The target was a bacterial DUF2283 domain-containing protein.

Target sequence: MRVRYDPEADALYIRFREGVIEETDEVSSGVMLDLDVDGNPVGLEILNASQKLGMPPLTVELEIPEIRKQQAL

Starting nanobody sequence: QWQLVESGGGLVQAGGSLRLSCTASGFIISGASTGWYRQTAGNEREWVAFIRPGGRIFYADSVKGRFTISRDNAKNTVYLQMNSLKPEDTAVYYCAAYDIDEFAEFHWGQGTPVTVSS

The predicted pose of the binder on its target:
């Protein structure tokens, strides 16, 4: 999973996985979900991100709870 | 590298129309997400409209129904037709482009000022 914020564009992009984007749904104004041919998410783009998500500092935390079949990385 | 040149800005009365153009060089415009931002004094740049490589179009709520983005691939140019202009549309308008598959940063034109008088 890769996250990019462009401060000049105020654009946040989250790439969940590698994949071919077949379709893009606008979930709400300036919030676009990129989908593959099966309708599974590939990425999420948020425009005007500081207004929608709050002002800096921008922090990303990944919390992976411990589960029986999966190890946290 | 990627270059974007805007034109078509000017002074117009409220309720009027204006068409902006952005010509790309150094890349094929249909291979990128391209569109328009605008900026007023003392504020951050605000997204206005984008067109995806596949032709899908997105607008900010503030301009839906009044602005139309289009692309002429033969001229490597993207347009913004602005109708029913309001004083709130007064800004410097920037052409912008990025390739979402490369996860690349945005590329910008020099900006073209638009003033809408009441």

The structures and effects described here are a model's predictions, plausible but unverified by measurement.

The first design put arginine in place of Tyr98 and leucine in place of Phe103, both in the binder's CDR3 loop. For this pair, the model expected binding to rise. Position 98 exchanged a hydrogen bond to target Glu45 for a salt bridge. Leu103 kept the packing against target Arg2, Tyr13 and Arg15, gave up that against Val3 and Arg4, and hydrogen-bonded to Arg4 through its backbone. Either edit could have helped, and both entered the baseline, the best design so far.

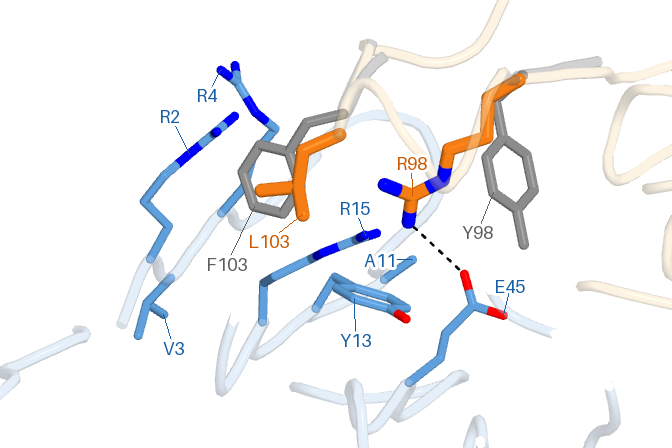
Arg98 and Leu103 near target Glu45, Arg4 and Tyr13, with old side chains gray, new ones orange and target residues blue. Only one of the repeated predictions is pictured each time, with dashes for its possible hydrogen bonds; the text follows the consensus of the predictions, so the two can differ.

Relative to the baseline, phenylalanine in place of Arg98 made the predicted interaction weaker. The uncharged ring only grazed target Glu45, suggesting that bulk could not substitute for the salt bridge. Arg98 stayed.

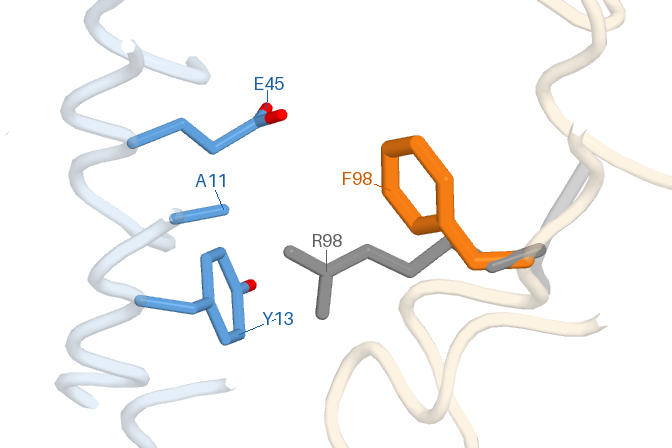
Phenylalanine in place of Arg98, near target Ala11, Tyr13 and Glu45.

In the design with tyrosine in place of Arg98 and proline in place of Ala104, modelled recognition of the target was poorer. Tyr98 offered target Glu45 a hydrogen bond instead of a salt bridge. Pro104 added packing against target Tyr13, but the binder's backbone bonds to target Arg4 and Asp6 disappeared, perhaps because proline constrained CDR3. Neither edit was kept.

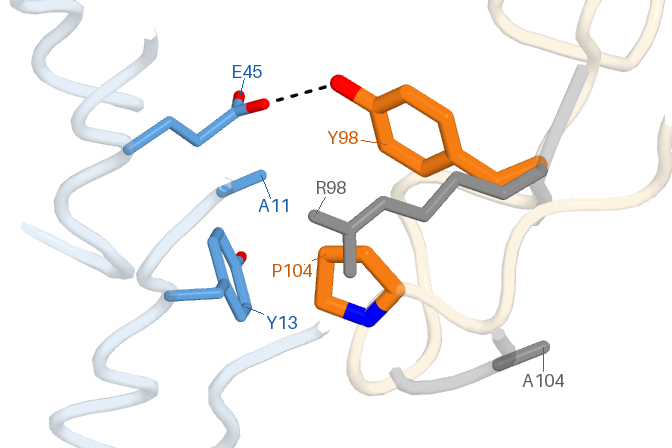
Binder Tyr98 and Pro104, with target Tyr13 and Glu45.

Glycine in place of both Arg98 and Phe106 made for a far worse predicted binder. Arg98 had paired with target Glu45, while Phe106 had rested against target Asp6, Ala9 and Ala11. The model could not place this design reliably, so lost contacts and a floppier loop were only possible explanations. The baseline stood.

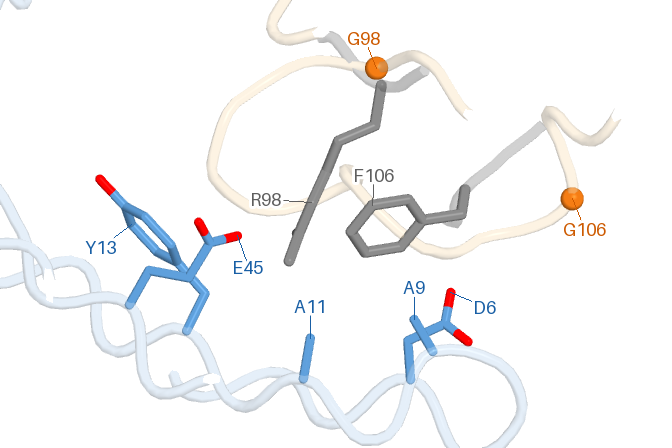
Binder Gly98 and Gly106 laid onto the earlier pose, near target Asp6, Ala9 and Glu45.

It seemed that asparagine in place of Arg52, in CDR2, left computed affinity lower. Arginine had lain against target Thr24 and formed salt bridges with target Asp34 and Glu45. The short, neutral amide scarcely reached Thr24 and paired with neither acid, which probably explained the decline. Arg52 was retained.

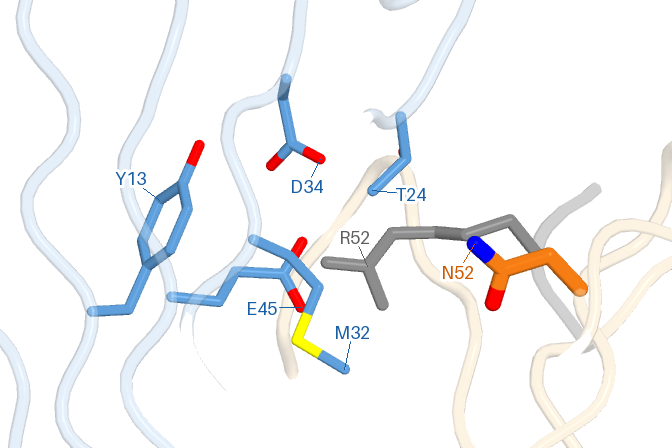
Asparagine in place of Arg52, near target Thr24, Asp34 and Glu45.

For tryptophan in place of Arg52, the model expected binding to fall sharply. No dependable arrangement of the complex emerged, but a broad, neutral ring was presumably a poor partner for target Asp34 and Glu45. The edit was discarded.

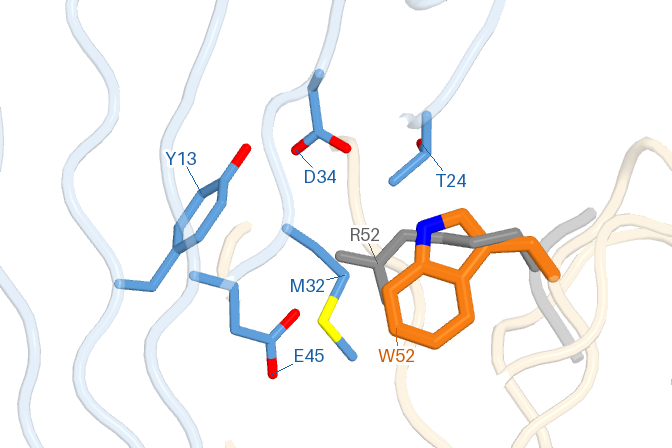
Tryptophan in place of Arg52, with target Thr24, Asp34 and Glu45.

Relative to the baseline, asparagine in place of Arg52 with methionine in place of Phe58 made the predicted interaction much weaker. Besides the arginine's charge, CDR2 lost a ring that had covered target Thr24, Glu26 and Met32. The drop exceeded that for asparagine alone, hinting that the ring mattered, although the new contacts were uncertain. Both edits were dropped.

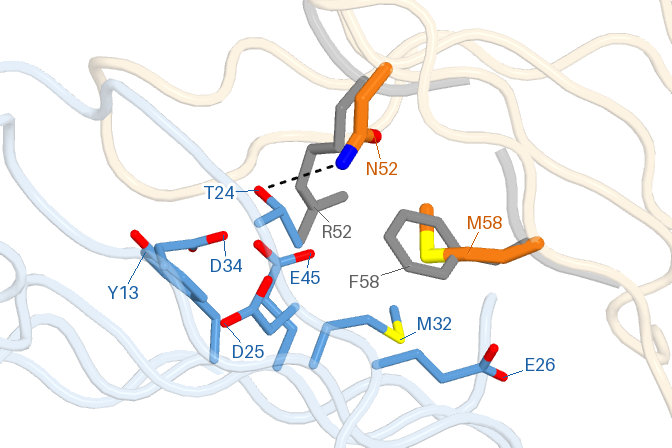
Binder Asn52 and Met58, with target Thr24, Glu26, Met32 and Asp34.

With glycine in place of Arg98 and aspartate in place of Ile100, modelled recognition was far poorer. The edits removed a positive partner for target Glu45 and put an acid where a hydrophobic side chain had met target Tyr13. Either could have hurt, and the model settled on no trustworthy placement. The baseline was unchanged.

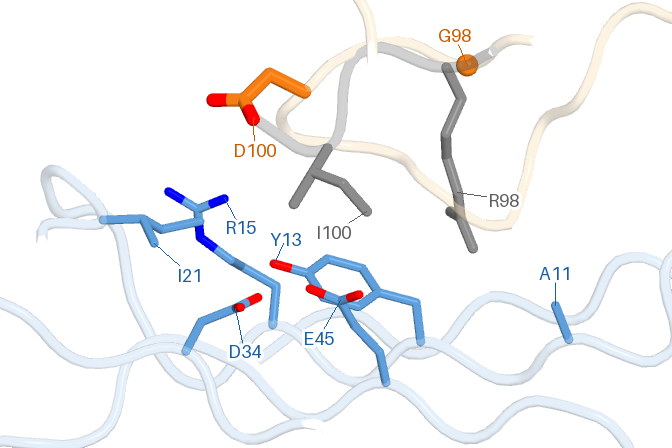
Binder Gly98 and Asp100, with target Tyr13, Asp34 and Glu45.

Against the target, glutamate in place of Asp101 made for a better predicted binder. This CDR3 position traded its salt bridge with target Arg15 for a hydrogen bond from its own backbone. It also settled against target Val20 and Ile21 and hydrogen-bonded to the latter's backbone. The extra methylene may have supplied the reach, and Glu101 joined the baseline.

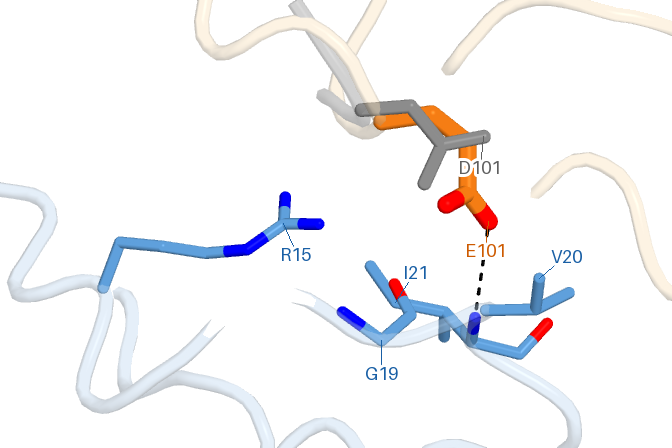
Glutamate in place of Asp101, near target Arg15, Val20 and Ile21.

Arginine in place of Gly54 and leucine in place of Ile100 appeared to leave computed affinity higher. Where glycine had made no lasting contact, Arg54 extended from CDR2 to form a salt bridge with target Glu22. Leu100 preserved isoleucine's contacts with target Tyr13, Ile21 and Arg15, while binder Glu101 lost its packing against Ile21. The new charge pair was a plausible but unisolated cause, and both edits were carried forward.

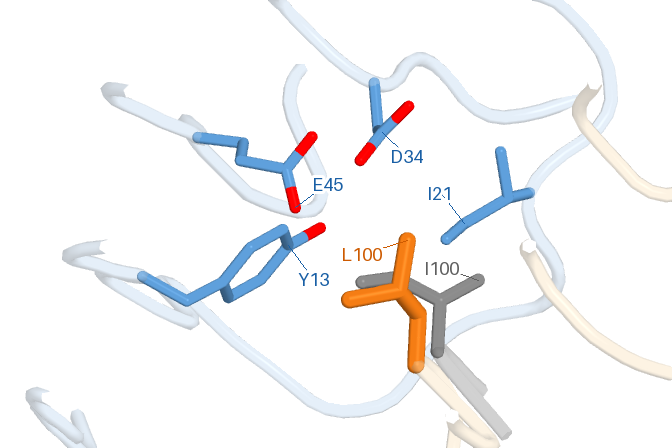
Leucine in place of Ile100, near target Tyr13 and Ile21.

For lysine in place of Arg52 and isoleucine in place of Leu103, the model expected binding to fall steeply. Lys52 still paired with target Glu45 but lost target Asp34 and Thr24, whereas Ile103 kept leucine's packing and added target Arg15. A single amine may have been unable to span the acids as arginine's guanidinium had, though the edits were not separated. Neither was adopted.

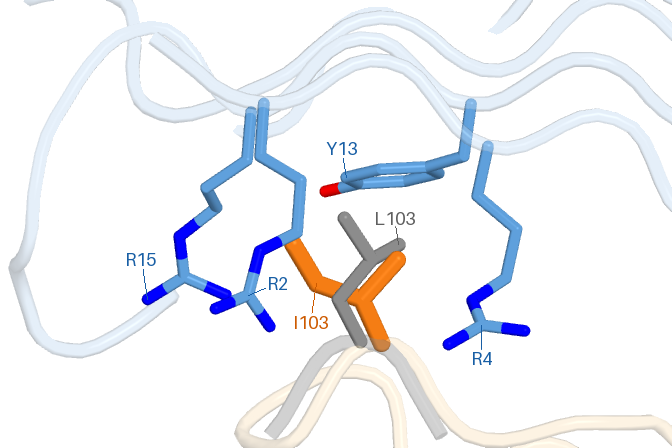
Isoleucine in place of Leu103, near target Arg2, Arg4, Tyr13 and Arg15.

Relative to the baseline, asparagine in place of Ser33, in CDR1, and serine in place of Ala104 made the predicted interaction stronger. Asn33 gained only a glancing contact with target Glu45, and position 104 remained at the fringe of target Arg4, which explained little. Elsewhere, binder Phe50 came to rest against target Glu45, and the backbone of binder Glu102 bonded to target Arg2. Both edits entered the baseline.

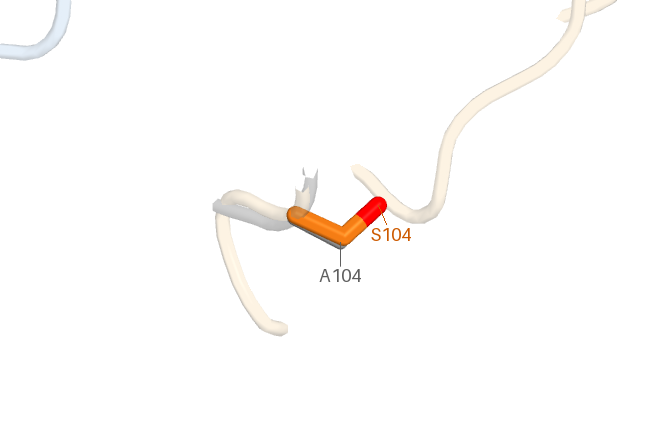
Serine in place of Ala104, with no target residue near enough to draw.

With lysine in place of Arg54, modelled recognition was essentially intact. Lysine reproduced both the packing and the salt bridge with target Glu22, suggesting that either long, positive side chain suited this acid. The baseline kept Arg54.

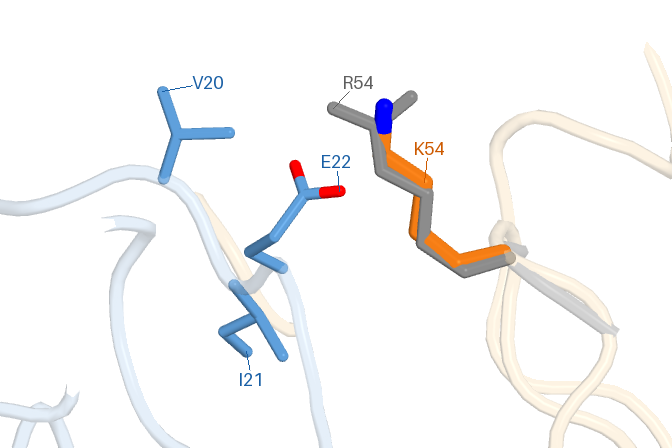
Lysine in place of Arg54, near target Val20, Ile21 and Glu22.

Threonine in place of Arg52 and tryptophan in place of Glu101 made for a far worse predicted binder. Thr52 lost the salt bridges to target Asp34 and Glu45 and merely brushed target Thr24. Trp101 leaned on target Val20 but lacked the backbone bond to target Arg15. The whole binder also shifted, making the effects hard to separate, and the design was set aside.

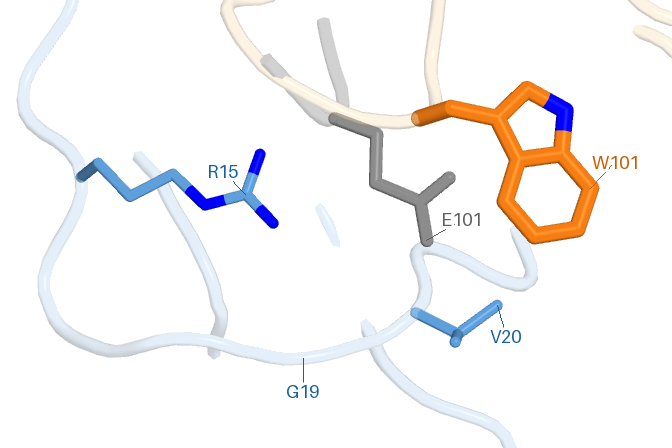
Tryptophan in place of Glu101, near target Arg15, Gly19 and Val20.

It seemed that glycine in place of Arg54 and tyrosine in place of Phe106 left computed affinity lower. Gly54 gave up the salt bridge with target Glu22. Tyr106 gained a hydrogen bond to target Glu45 but lost packing against target Ala11. The new bond apparently did not offset the losses, and the baseline stood.

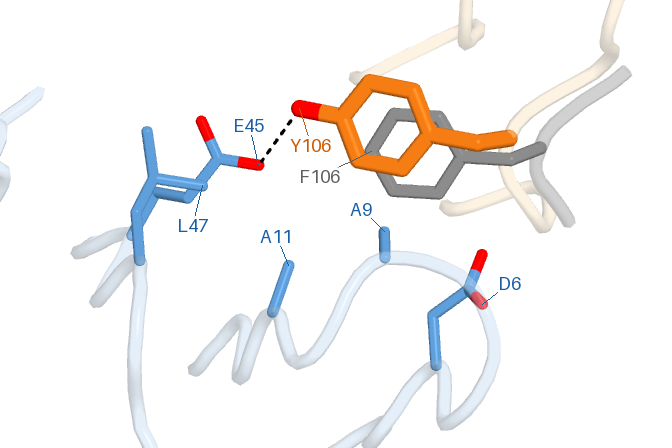
Tyrosine in place of Phe106, near target Asp6, Ala9, Ala11 and Glu45.

For threonine in place of Arg98 and glutamine in place of Ser104, the model expected binding to fall. Short, neutral Thr98 had no persistent target contact, while Gln104, like serine, only skimmed target Arg4. The missing salt bridge to target Glu45 was the likelier cause, in keeping with the phenylalanine result. Neither edit was retained.

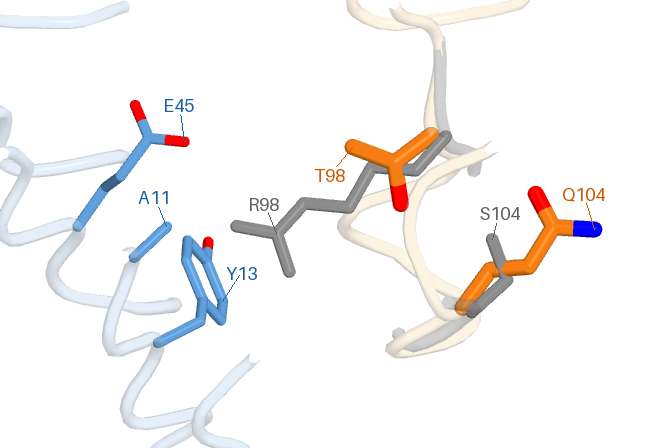
Binder Thr98 and Gln104, with target Ala11, Tyr13 and Glu45.

Relative to the baseline, histidine in place of both Glu105 and Phe106 made the predicted interaction much weaker. Position 105 had little contact before or after. His106 added hydrogen bonds to target Asp6 and Tyr13 but lost target Ala11, and binder Leu100 and Leu103 each lost some packing. A smaller, polar ring may have suited this patch poorly. Both edits were rejected.

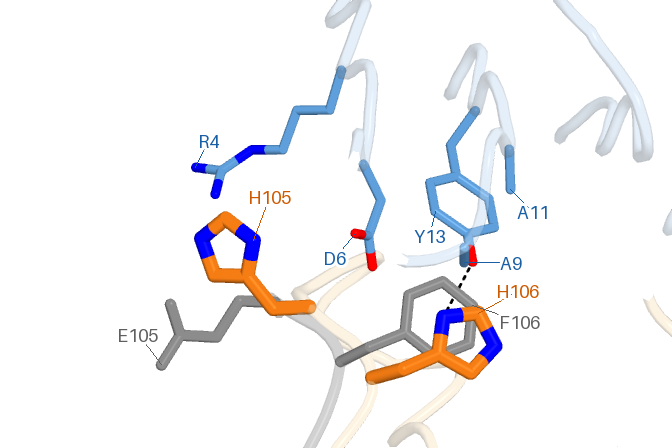
Binder His105 and His106, near target Arg4, Asp6, Ala11 and Tyr13.

In the design with glycine in place of Arg54 and tyrosine in place of Arg98, modelled recognition was far poorer. Gly54 no longer engaged target Glu22, and Tyr98 held target Glu45 by a hydrogen bond alone. Losing both charge pairs probably accounted for the large decline, and the baseline was kept.

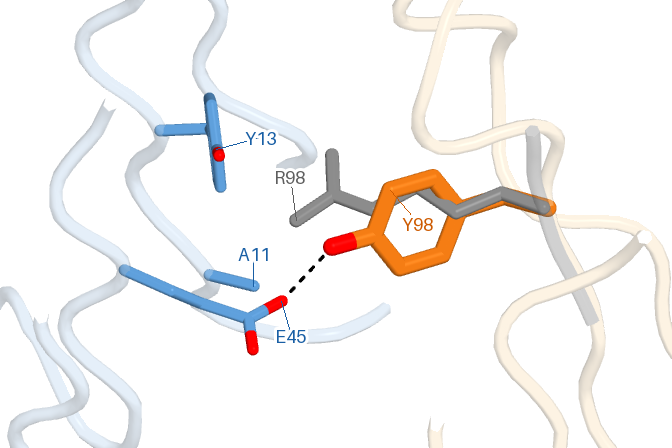
Tyrosine in place of Arg98, near target Ala11, Tyr13 and Glu45.

The best design overall carried Asn33, Arg54, Arg98, Leu100, Glu101, Leu103 and Ser104. Its interface was modelled with confidence, and it was predicted to bind far better than the starting nanobody.

Final sequence: QWQLVESGGGLVQAGGSLRLSCTASGFIISGANTGWYRQTAGNEREWVAFIRPRGRIFYADSVKGRFTISRDNAKNTVYLQMNSLKPEDTAVYYCAARDLEELSEFHWGQGTPVTVSS

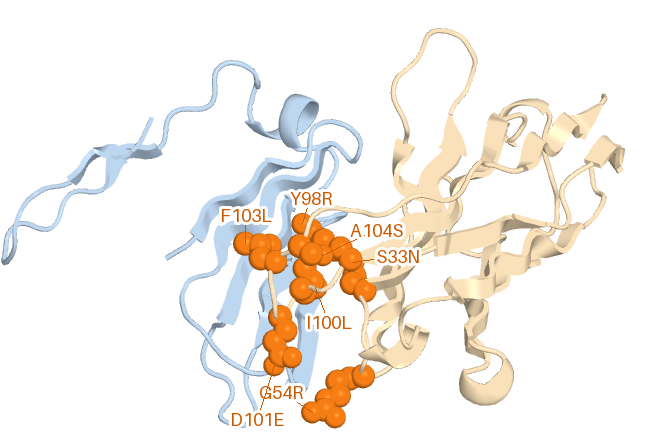
The final complex, with the target pale blue, the binder pale orange and side chains that differ from the start as orange spheres.

The predictions favored positive side chains facing the target's acidic strands. Binder position 52 did best with arginine, spanning target Asp34 and Glu45, and position 98 with arginine directed at the same Glu45. Position 54 accepted arginine or lysine opposite target Glu22.

Around these charges, the favored designs kept hydrophobic packing: Phe58 on target Thr24, Glu26 and Met32, Leu100 and Leu103 around target Tyr13, and Phe106 over target Ala9 and Ala11. Glutamate was preferred to aspartate at binder position 101, within a CDR3 whose backbone bonded to target Arg2, Asp6 and Arg15. The binder's framework residues Tyr37, Trp47 and Trp108 also made contacts but were never varied. The predictions argued most directly against neutral residues at binder positions 52 and 98 and, from paired edits only, against lysine at 52, glycine at 54, aspartate at 100, proline at 104 and replacing Phe58 or Phe106.